# Reading a minibinder's interface, edit by edit

The surface this binder covers on its target, a bacterial ABM domain-containing protein, spans helices and neighbouring strands and mixes hydrophobic side chains with positively charged ones. The 91-residue binder meets it mainly through its second helix. All structures here are predicted, and the verdicts on binding are computed from them rather than measured.

Target sequence: MILVTTRMKVLSEKRLELSQTLTSLSDSTRMEKGCQSCDFCQSIEDENQLFLLEEWDTRENLMTHLKSEHFKVLLGAMNFLQEPYKRMFHTVFYPKGMGKISAGNKRQNLIRLSSNL

Starting binder: MSLAEKIKKEIIEKIKEYYKKKKEGKPSSELEDLELEIFLLIIILIRKNIEEIRKKEKNPEEKISKLEKIIDQMAYKSFDEHYKEALEILK

Modelled complex:
């Protein structure tokens, strides 16, 4: 599993436009092969601090995403930022017996745990 | 410093970090995460280059097609091949 975090500090006058772009991008990204989750987030403490949080099953599927036309849209949005975005990749391993429940969609994980009771 | 030159500088710094971590015997997962960062930065830089070619050149299509093929092929190349090829493109 690869966790991807993207931090973006948007110009105030471009916030709505970038937010609409990131919402559309996250919707498209969720449908891609290997995407386990994709969430667009805004900081409560700073409305101009935006995040894109992604989980990918394999490096190959993530590398395909990074080459995609969907991802090219994010590159075009870099002019809306106060500073260059910060993107980090973390390869994560789950303990045996916890991976699927913990690694899946958090809403689905809560539902599964409830069902198992 | 232009955005393209900041990206080139970051690529070089990340490559140095990669070889430092490799020499220190860091886990392969750490090296692989750093390879993804470098891979992404190279793709960004190639795409910025494509934007400039579209603006400046009257007949850009063949040159852009070659650069897009490089992006498509990068998943199949070793890290050493990516590094050398990226530096040649970015000159």
């Amino acid at each position: 599993m690869i966790l991807v975090t993207t931090r973006m500090k948007v110009l105030s006058e471009k916030r709505l436009e970038l937010s609409q772009t990131l919402t559309s991008l996250s919707d498209s990204t969720r449908m891609e092969k290997g995407c386990q989750s994709c969430d667009f987030c805004q900081s409560i403490e700073d409305e101009n601090q935006l995040f894109l949080l992604e989980e990918w099953d394999t490096r190959e599927n993530l590398m395909t995403h990074l080459k995609s036309e969907h991802f090219k849209v994010l590159l075009g949005a870099m002019n809306f930022l106060q500073e260059p975005y910060k993107r980090m990749f973390h390869t994560v391993f789950y303990p045996k017996g916890m991976g699927k429940i913990s690694a899946g969609n958090k809403r689905q994980n809560l539902i599964r745990l409830s069902s198992n009771l | 410093m232009s955005l393209a030159e900041k990206i080139k500088k970051e690529i070089i710094e990340k490559i140095k970090e990669y070889y430092k971590k490799k020499k220190e015997g860091k886990p392969s997962s750490e090296l692989e995460d750093l390879e993804l960062e470098i891979f992404l930065l190279i793709i960004i830089l190639i795409r910025k280059n494509i934007e400039e070619i579209r603006k400046k050149e009257k007949n850009p299509e063949e040159k852009i097609s070659k650069l897009e093929k490089i992006i498509d092929q990068m998943a199949y190349k070793s890290f050493d091949e990516h590094y050398k090829e990226a530096l040649e493109i970015l000159k």

Each mutant is built on the current lead, the best design so far, and compared with it. Residues belong to the binder unless marked as the target's.

## Mutant 1

Problem: Is predicted binding worse or better with Leu40 to Arg?

Solution: Worse, and the starting design stays. Leu40, in the second helix, rests against target Leu66, Phe71, Arg87 and Phe89. With arginine, the complex cannot be placed reliably. A positive charge beside target Arg87 is probably repelled.

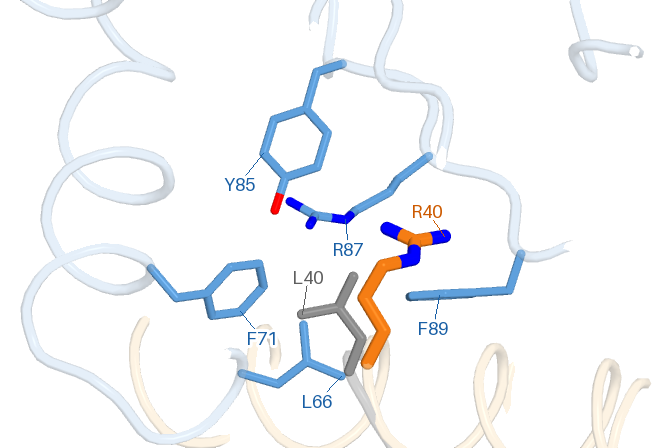
Leu40 to Arg near target Leu66, Arg87 and Phe89, with the old side chain gray, the new one orange and target residues blue. Each close-up shows one of several predicted models, with close polar atoms joined by dashes; the text goes by what most predictions agree on, which may be fewer bonds.

## Mutant 2

Problem: Say we put Ser29 to Glu, Asp33 to Thr and Leu40 to Asp into the second helix. Gain, loss or no real change in predicted binding?

Solution: Gain, and all three edits carry forward. Asp40 forms a salt bridge with target Arg87 while still touching target Phe89. Position 29 moves from target Thr91 to Phe93. Thr33 keeps a hydrogen bond to target Thr91 but loses the one to its backbone. The new charge pair is a plausible cause, though this mutant cannot separate the edits.

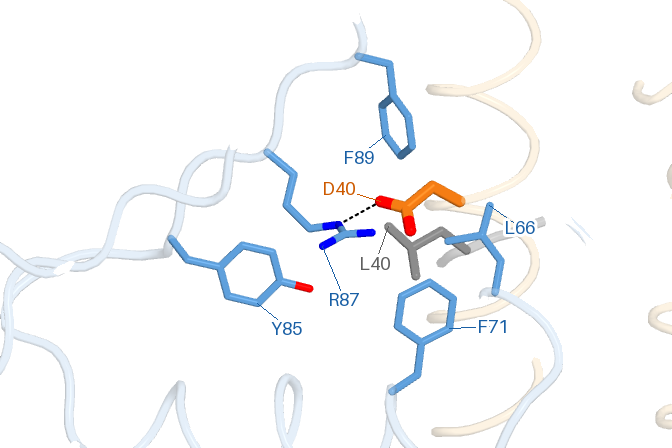
Leu40 to Asp, with target Leu66, Phe71, Arg87 and Phe89.

## Mutant 3

Problem: Imagine the current lead with Glu35 to Arg, Leu36 to Ala and Asp40 to Thr. How would its predicted affinity compare?

Solution: Far lower. No dependable binding arrangement emerges. The edits remove the salt bridges from Glu35 to target Arg59 and from Asp40 to target Arg87, and shrink a leucine nestled among target Ile2, Leu62, Met63 and Phe89. Any of these losses could matter.

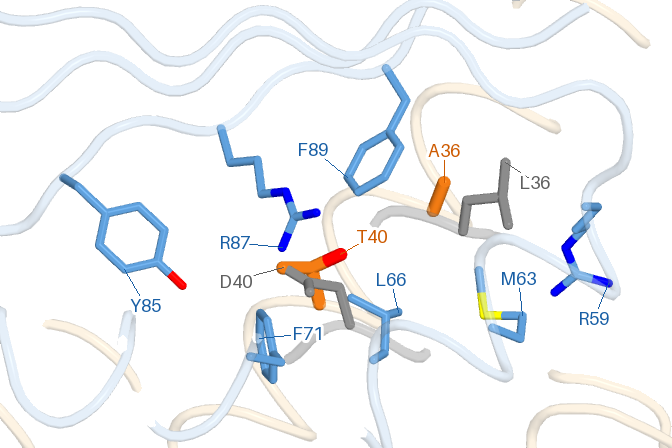
Leu36 to Ala and Asp40 to Thr, with target Arg59, Met63, Arg87 and Phe89.

## Mutant 4

Problem: Is modelled binding worse or better with Phe39 to Met and Asp72 to His?

Solution: Neither; it is about the same, so the lead stands. Met39 lies against target Met63 as the phenylalanine does. Position 72, in the third helix, hydrogen-bonds to target Lys67 through its backbone, which histidine can supply just as well.

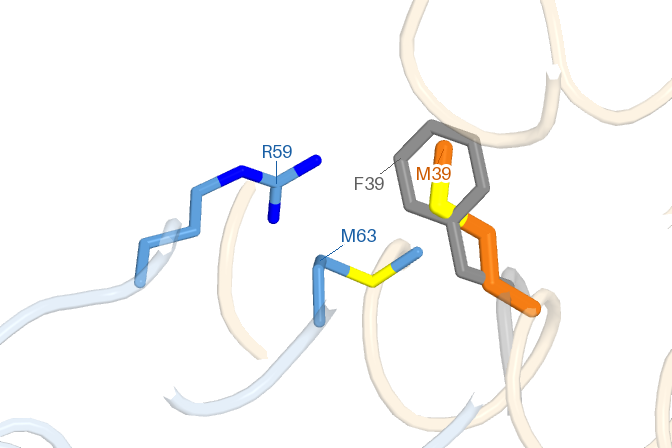
Phe39 to Met beside target Arg59 and Met63.

## Mutant 5

Problem: Say we introduce Ile44 to Leu and Met74 to Ile. Should we expect a gain, a loss or no real change?

Solution: A large predicted gain, giving a new lead. Met74, in a loop, has no consistent partner, whereas Ile74 settles against target Met63 and Lys67 and bonds to that lysine through its backbone. Leu44 only grazes target Leu75 and Tyr85, which Ile44 contacts more fully, but Lys48 now reaches target Leu75. The loop's new foothold may explain the gain, although neither edit is tested alone.

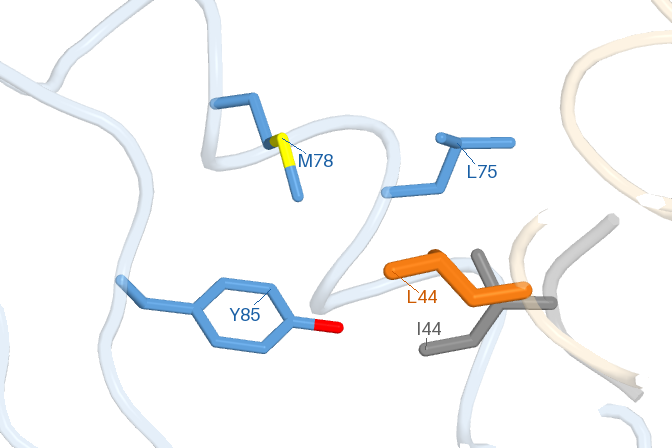
Ile44 to Leu, with target Leu75, Met78 and Tyr85.

## Mutant 6

Problem: Picture a version differing from the lead only by Arg47 to Lys and Glu51 to Ile. How would its computed affinity compare?

Solution: Far lower. Locally, little looks amiss: Lys47 keeps the arginine's hydrogen bonds to the backbone of target Lys67 and Ser68, and both new side chains touch target Phe71. However, positions 72 and 74 lose their hold on target Lys67, suggesting that the cost falls away from the edited sites.

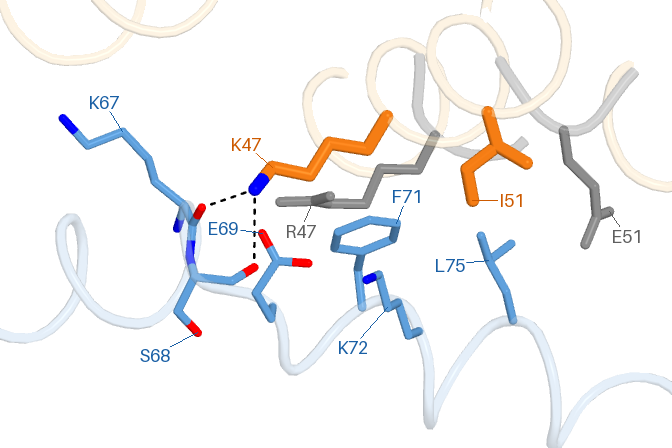
Arg47 to Lys and Glu51 to Ile, with target Lys67, Ser68, Phe71 and Leu75.

## Mutant 7

Problem: Is predicted binding worse or better with Asp40 to Ile?

Solution: Far worse. The model finds no convincing way to dock the binder. Isoleucine might seem a natural neighbour for target Phe89, but it cannot pair with target Arg87. This lone edit points to the value of that salt bridge.

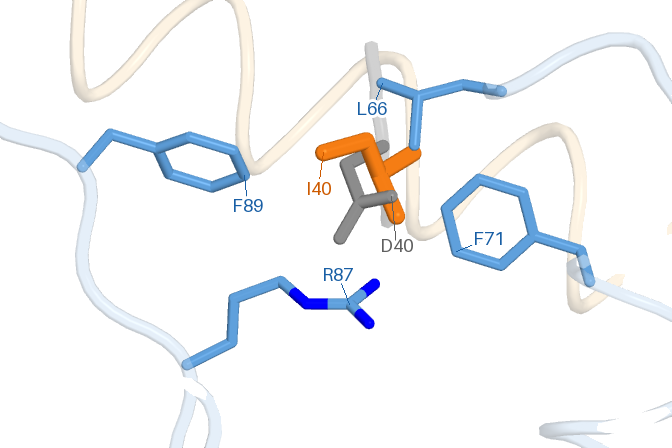
Asp40 to Ile among target Leu66, Phe71, Arg87 and Phe89.

## Mutant 8

Problem: Say we make Glu29 to Gln and Glu37 to Leu. Gain, loss or no real change in the prediction?

Solution: No real change, and the lead is kept. Gln29 still touches target Phe93, and Leu37 still touches target Phe89. Thr33 trades its hydrogen bond to target Thr91 for simple packing. Neither glutamate has a salt bridge to the target, which may be why their charges seem dispensable.

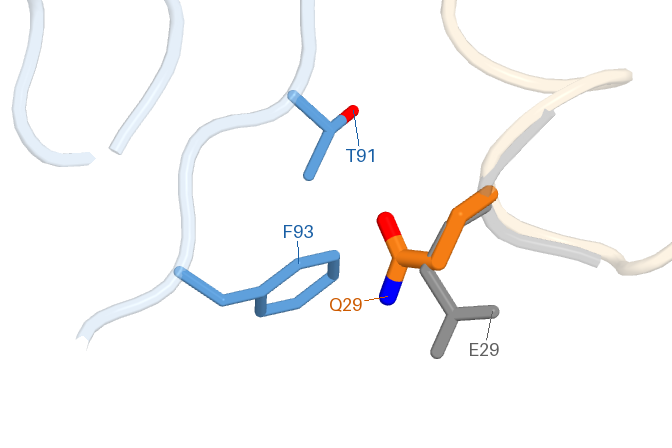
Glu29 to Gln beside target Thr91 and Phe93.

## Mutant 9

Problem: Imagine the lead with Glu35 to Thr, Leu36 to Thr and Ala75 to Ser. Where would its predicted affinity fall?

Solution: Below the lead's. Thr35 gives up the salt bridge to target Arg59. Thr36 hydrogen-bonds to that arginine and touches target Leu62 and Phe89, but loses target Ile2 and Met63. Ser75, in the loop, loses a faint contact with target Met63. The new bond apparently cannot repay these losses.

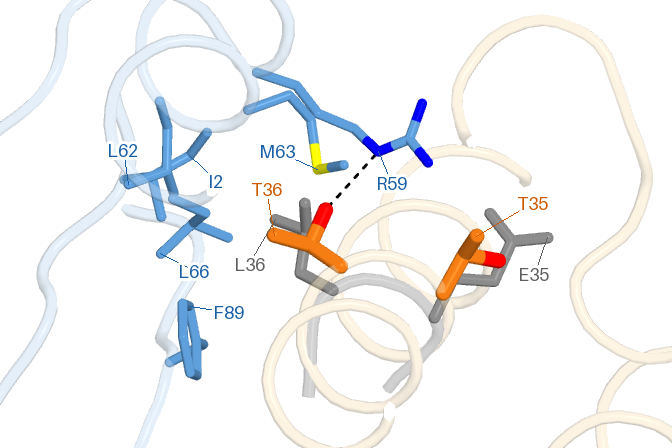
Leu36 to Thr and Glu35 to Thr, with target Ile2, Arg59, Met63 and Phe89.

## Mutant 10

Problem: Is computed binding worse or better with Leu36 to Lys, Arg47 to Gln and Lys48 to Ala?

Solution: Far worse, with no trustworthy bound structure. Lys36 brings positive charge to a largely hydrophobic patch beside target Arg59. The other edits shorten side chains that reach the target's Lys67 backbone and Leu75. Each is a plausible contributor.

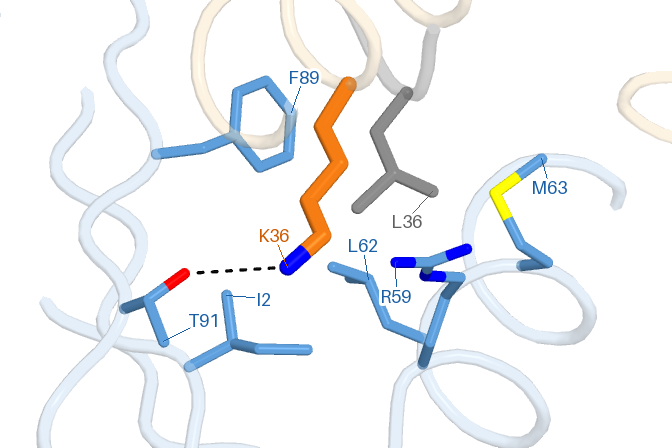
Leu36 to Lys, with target Ile2, Arg59, Met63 and Phe89.

## Mutant 11

Problem: Say we change Ala75 to Ile. Gain, loss or no real change in modelled binding?

Solution: Loss. Ile75 makes fuller contact with target Met63, but Ile74 loses its backbone bond to target Lys67, and Arg47 its bond to target Ser68. The added bulk may nudge the loop out of position.

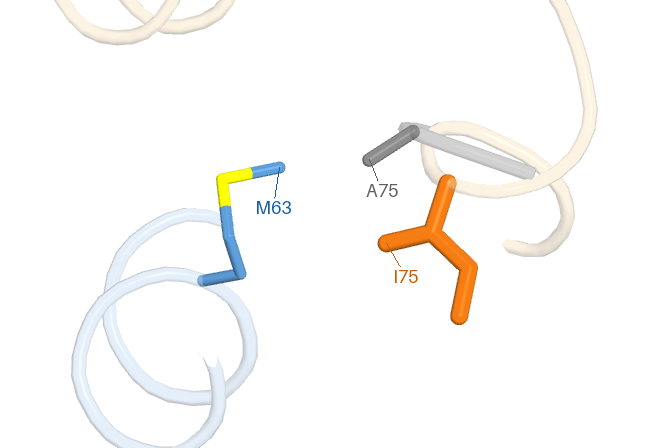
Ala75 to Ile next to target Met63.

## Mutant 12

Problem: Suppose the lead carries Ile43 to Val, Arg47 to Val and Ala75 to Ser. How would its predicted affinity compare?

Solution: Lower. The binder shifts on the target. Val43 leaves target Leu66 for Phe71, and Val47 meets target Phe71 and Leu75 but cannot make the arginine's hydrogen bonds. Ser75 only brushes target Met63, and Ile74 loses it. The new hydrophobic contacts seem a poor exchange.

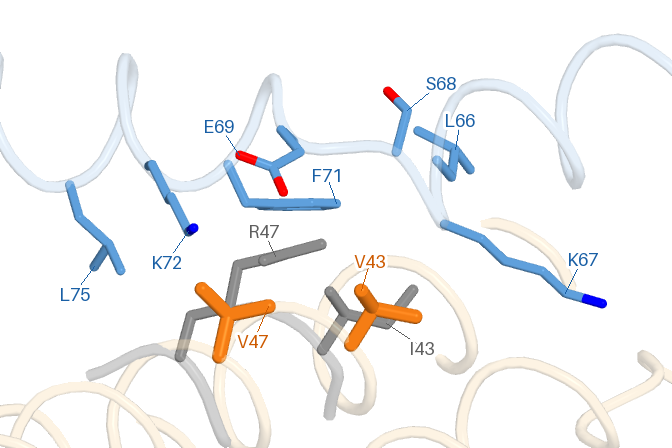
Arg47 to Val and Ile43 to Val, with target Leu66, Lys67, Ser68 and Phe71.

## Mutant 13

Problem: Is predicted binding worse or better with Leu44 to Ile and Ile74 to Arg?

Solution: Far worse. Ile44 gains contact with target Phe71 and Leu75, while Lys48 loses the latter. Arg74 lets go of target Met63 and only skims the like-charged target Lys67. This fits a need for compact hydrophobic packing at 74, though the effect of position 44 remains entangled.

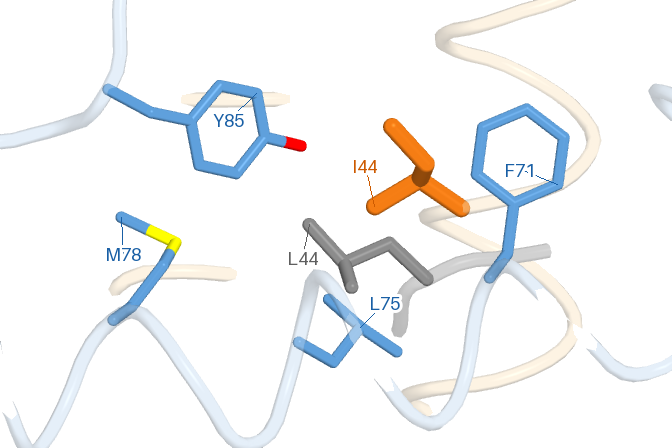
Leu44 to Ile, with target Phe71, Leu75, Met78 and Tyr85.

## Mutant 14

Problem: Say we change Thr33 to Asp, the starting residue. Gain, loss or no real change in predicted binding?

Solution: Gain, and this becomes the lead. Thr33 touches target Phe89 and hydrogen-bonds to target Thr91. Asp33 keeps both, adds a bond to the target's Thr91 backbone, touches target His90 and takes over from Glu35 in pairing with target Arg59. A carboxylate seems well suited to bridging this strand and helix, so Mutant 2 may have improved despite its threonine.

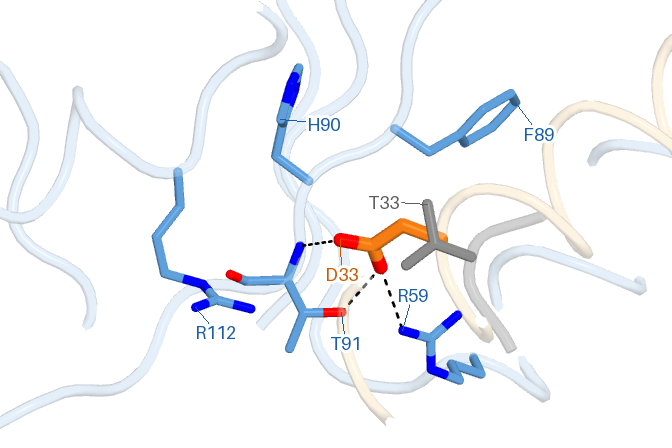
Thr33 to Asp, with target Arg59, Phe89, His90 and Thr91.

## Mutant 15

Problem: Imagine a version that differs from the current lead only by Asp40 to Leu. How would its predicted affinity compare?

Solution: Far lower. The binding position becomes uncertain once the partner for target Arg87 is gone, echoing the isoleucine mutant. Leucine does dock here in the starting design, and the contacts do not explain that difference.

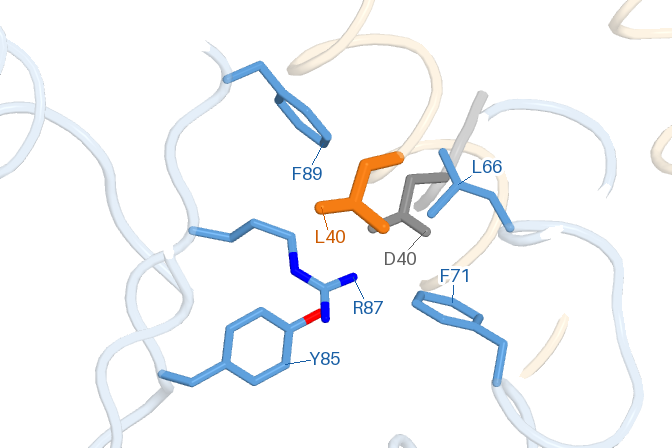
Asp40 to Leu among target Leu66, Phe71, Arg87 and Phe89.

## Mutant 16

Problem: Is modelled binding worse or better with Glu29 to Trp?

Solution: Neither; it is roughly unchanged, so Glu29 stays. Tryptophan touches the same target residues, Thr91 and Phe93. Its large ring brings no clear benefit, suggesting a tolerant spot at the rim of the interface.

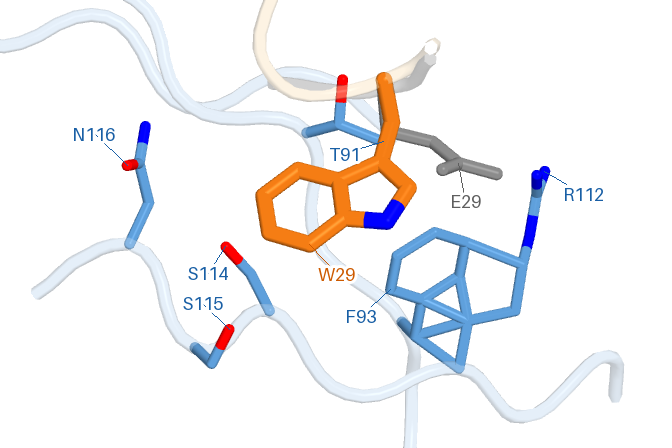
Glu29 to Trp beside target Thr91 and Phe93.

## What the target wants

The best design is Mutant 14, which carries Ser29 to Glu, Leu40 to Asp, Ile44 to Leu and Met74 to Ile. Its interface is confidently modelled, and it is predicted to bind far better than the start.

Final binder: MSLAEKIKKEIIEKIKEYYKKKKEGKPSEELEDLELEIFDLIILLIRKNIEEIRKKEKNPEEKISKLEKIIDQIAYKSFDEHYKEALEILK

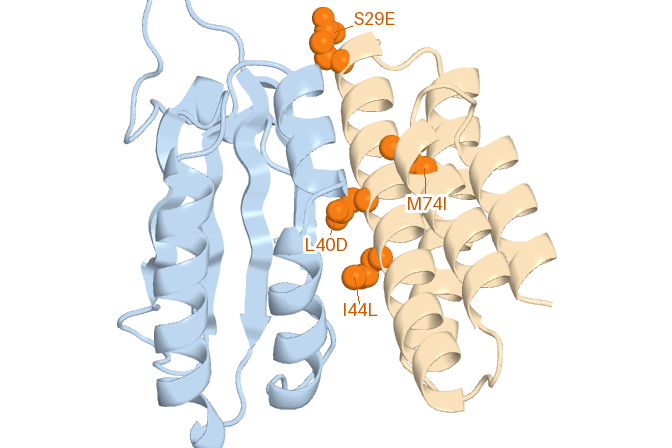
The final complex, with the target pale blue, the binder pale orange and side chains that differ from the start as orange spheres.

The predictions most clearly favor two aspartates on the second helix: Asp40 for target Arg87, and Asp33 for target Arg59 and Thr91. They also favor hydrophobic Leu36 against target Phe89, Arg47 bonding to the target's Lys67 backbone, and Leu44 together with Ile74, which covers target Met63 and Lys67. The evidence for these comes from combined edits. Positions 29, 37, 39 and 72 accept the substitutions tried.

The predictions disfavor positive or hydrophobic replacements for Asp40 and a bulky isoleucine at 75. Mutants that shrink Leu36 or make it polar, replace Arg47, or put arginine at 74 also fall behind. Even where this surface looks hydrophobic, the models favor giving its arginines acidic partners and preserving the hydrogen bonds around target Lys67.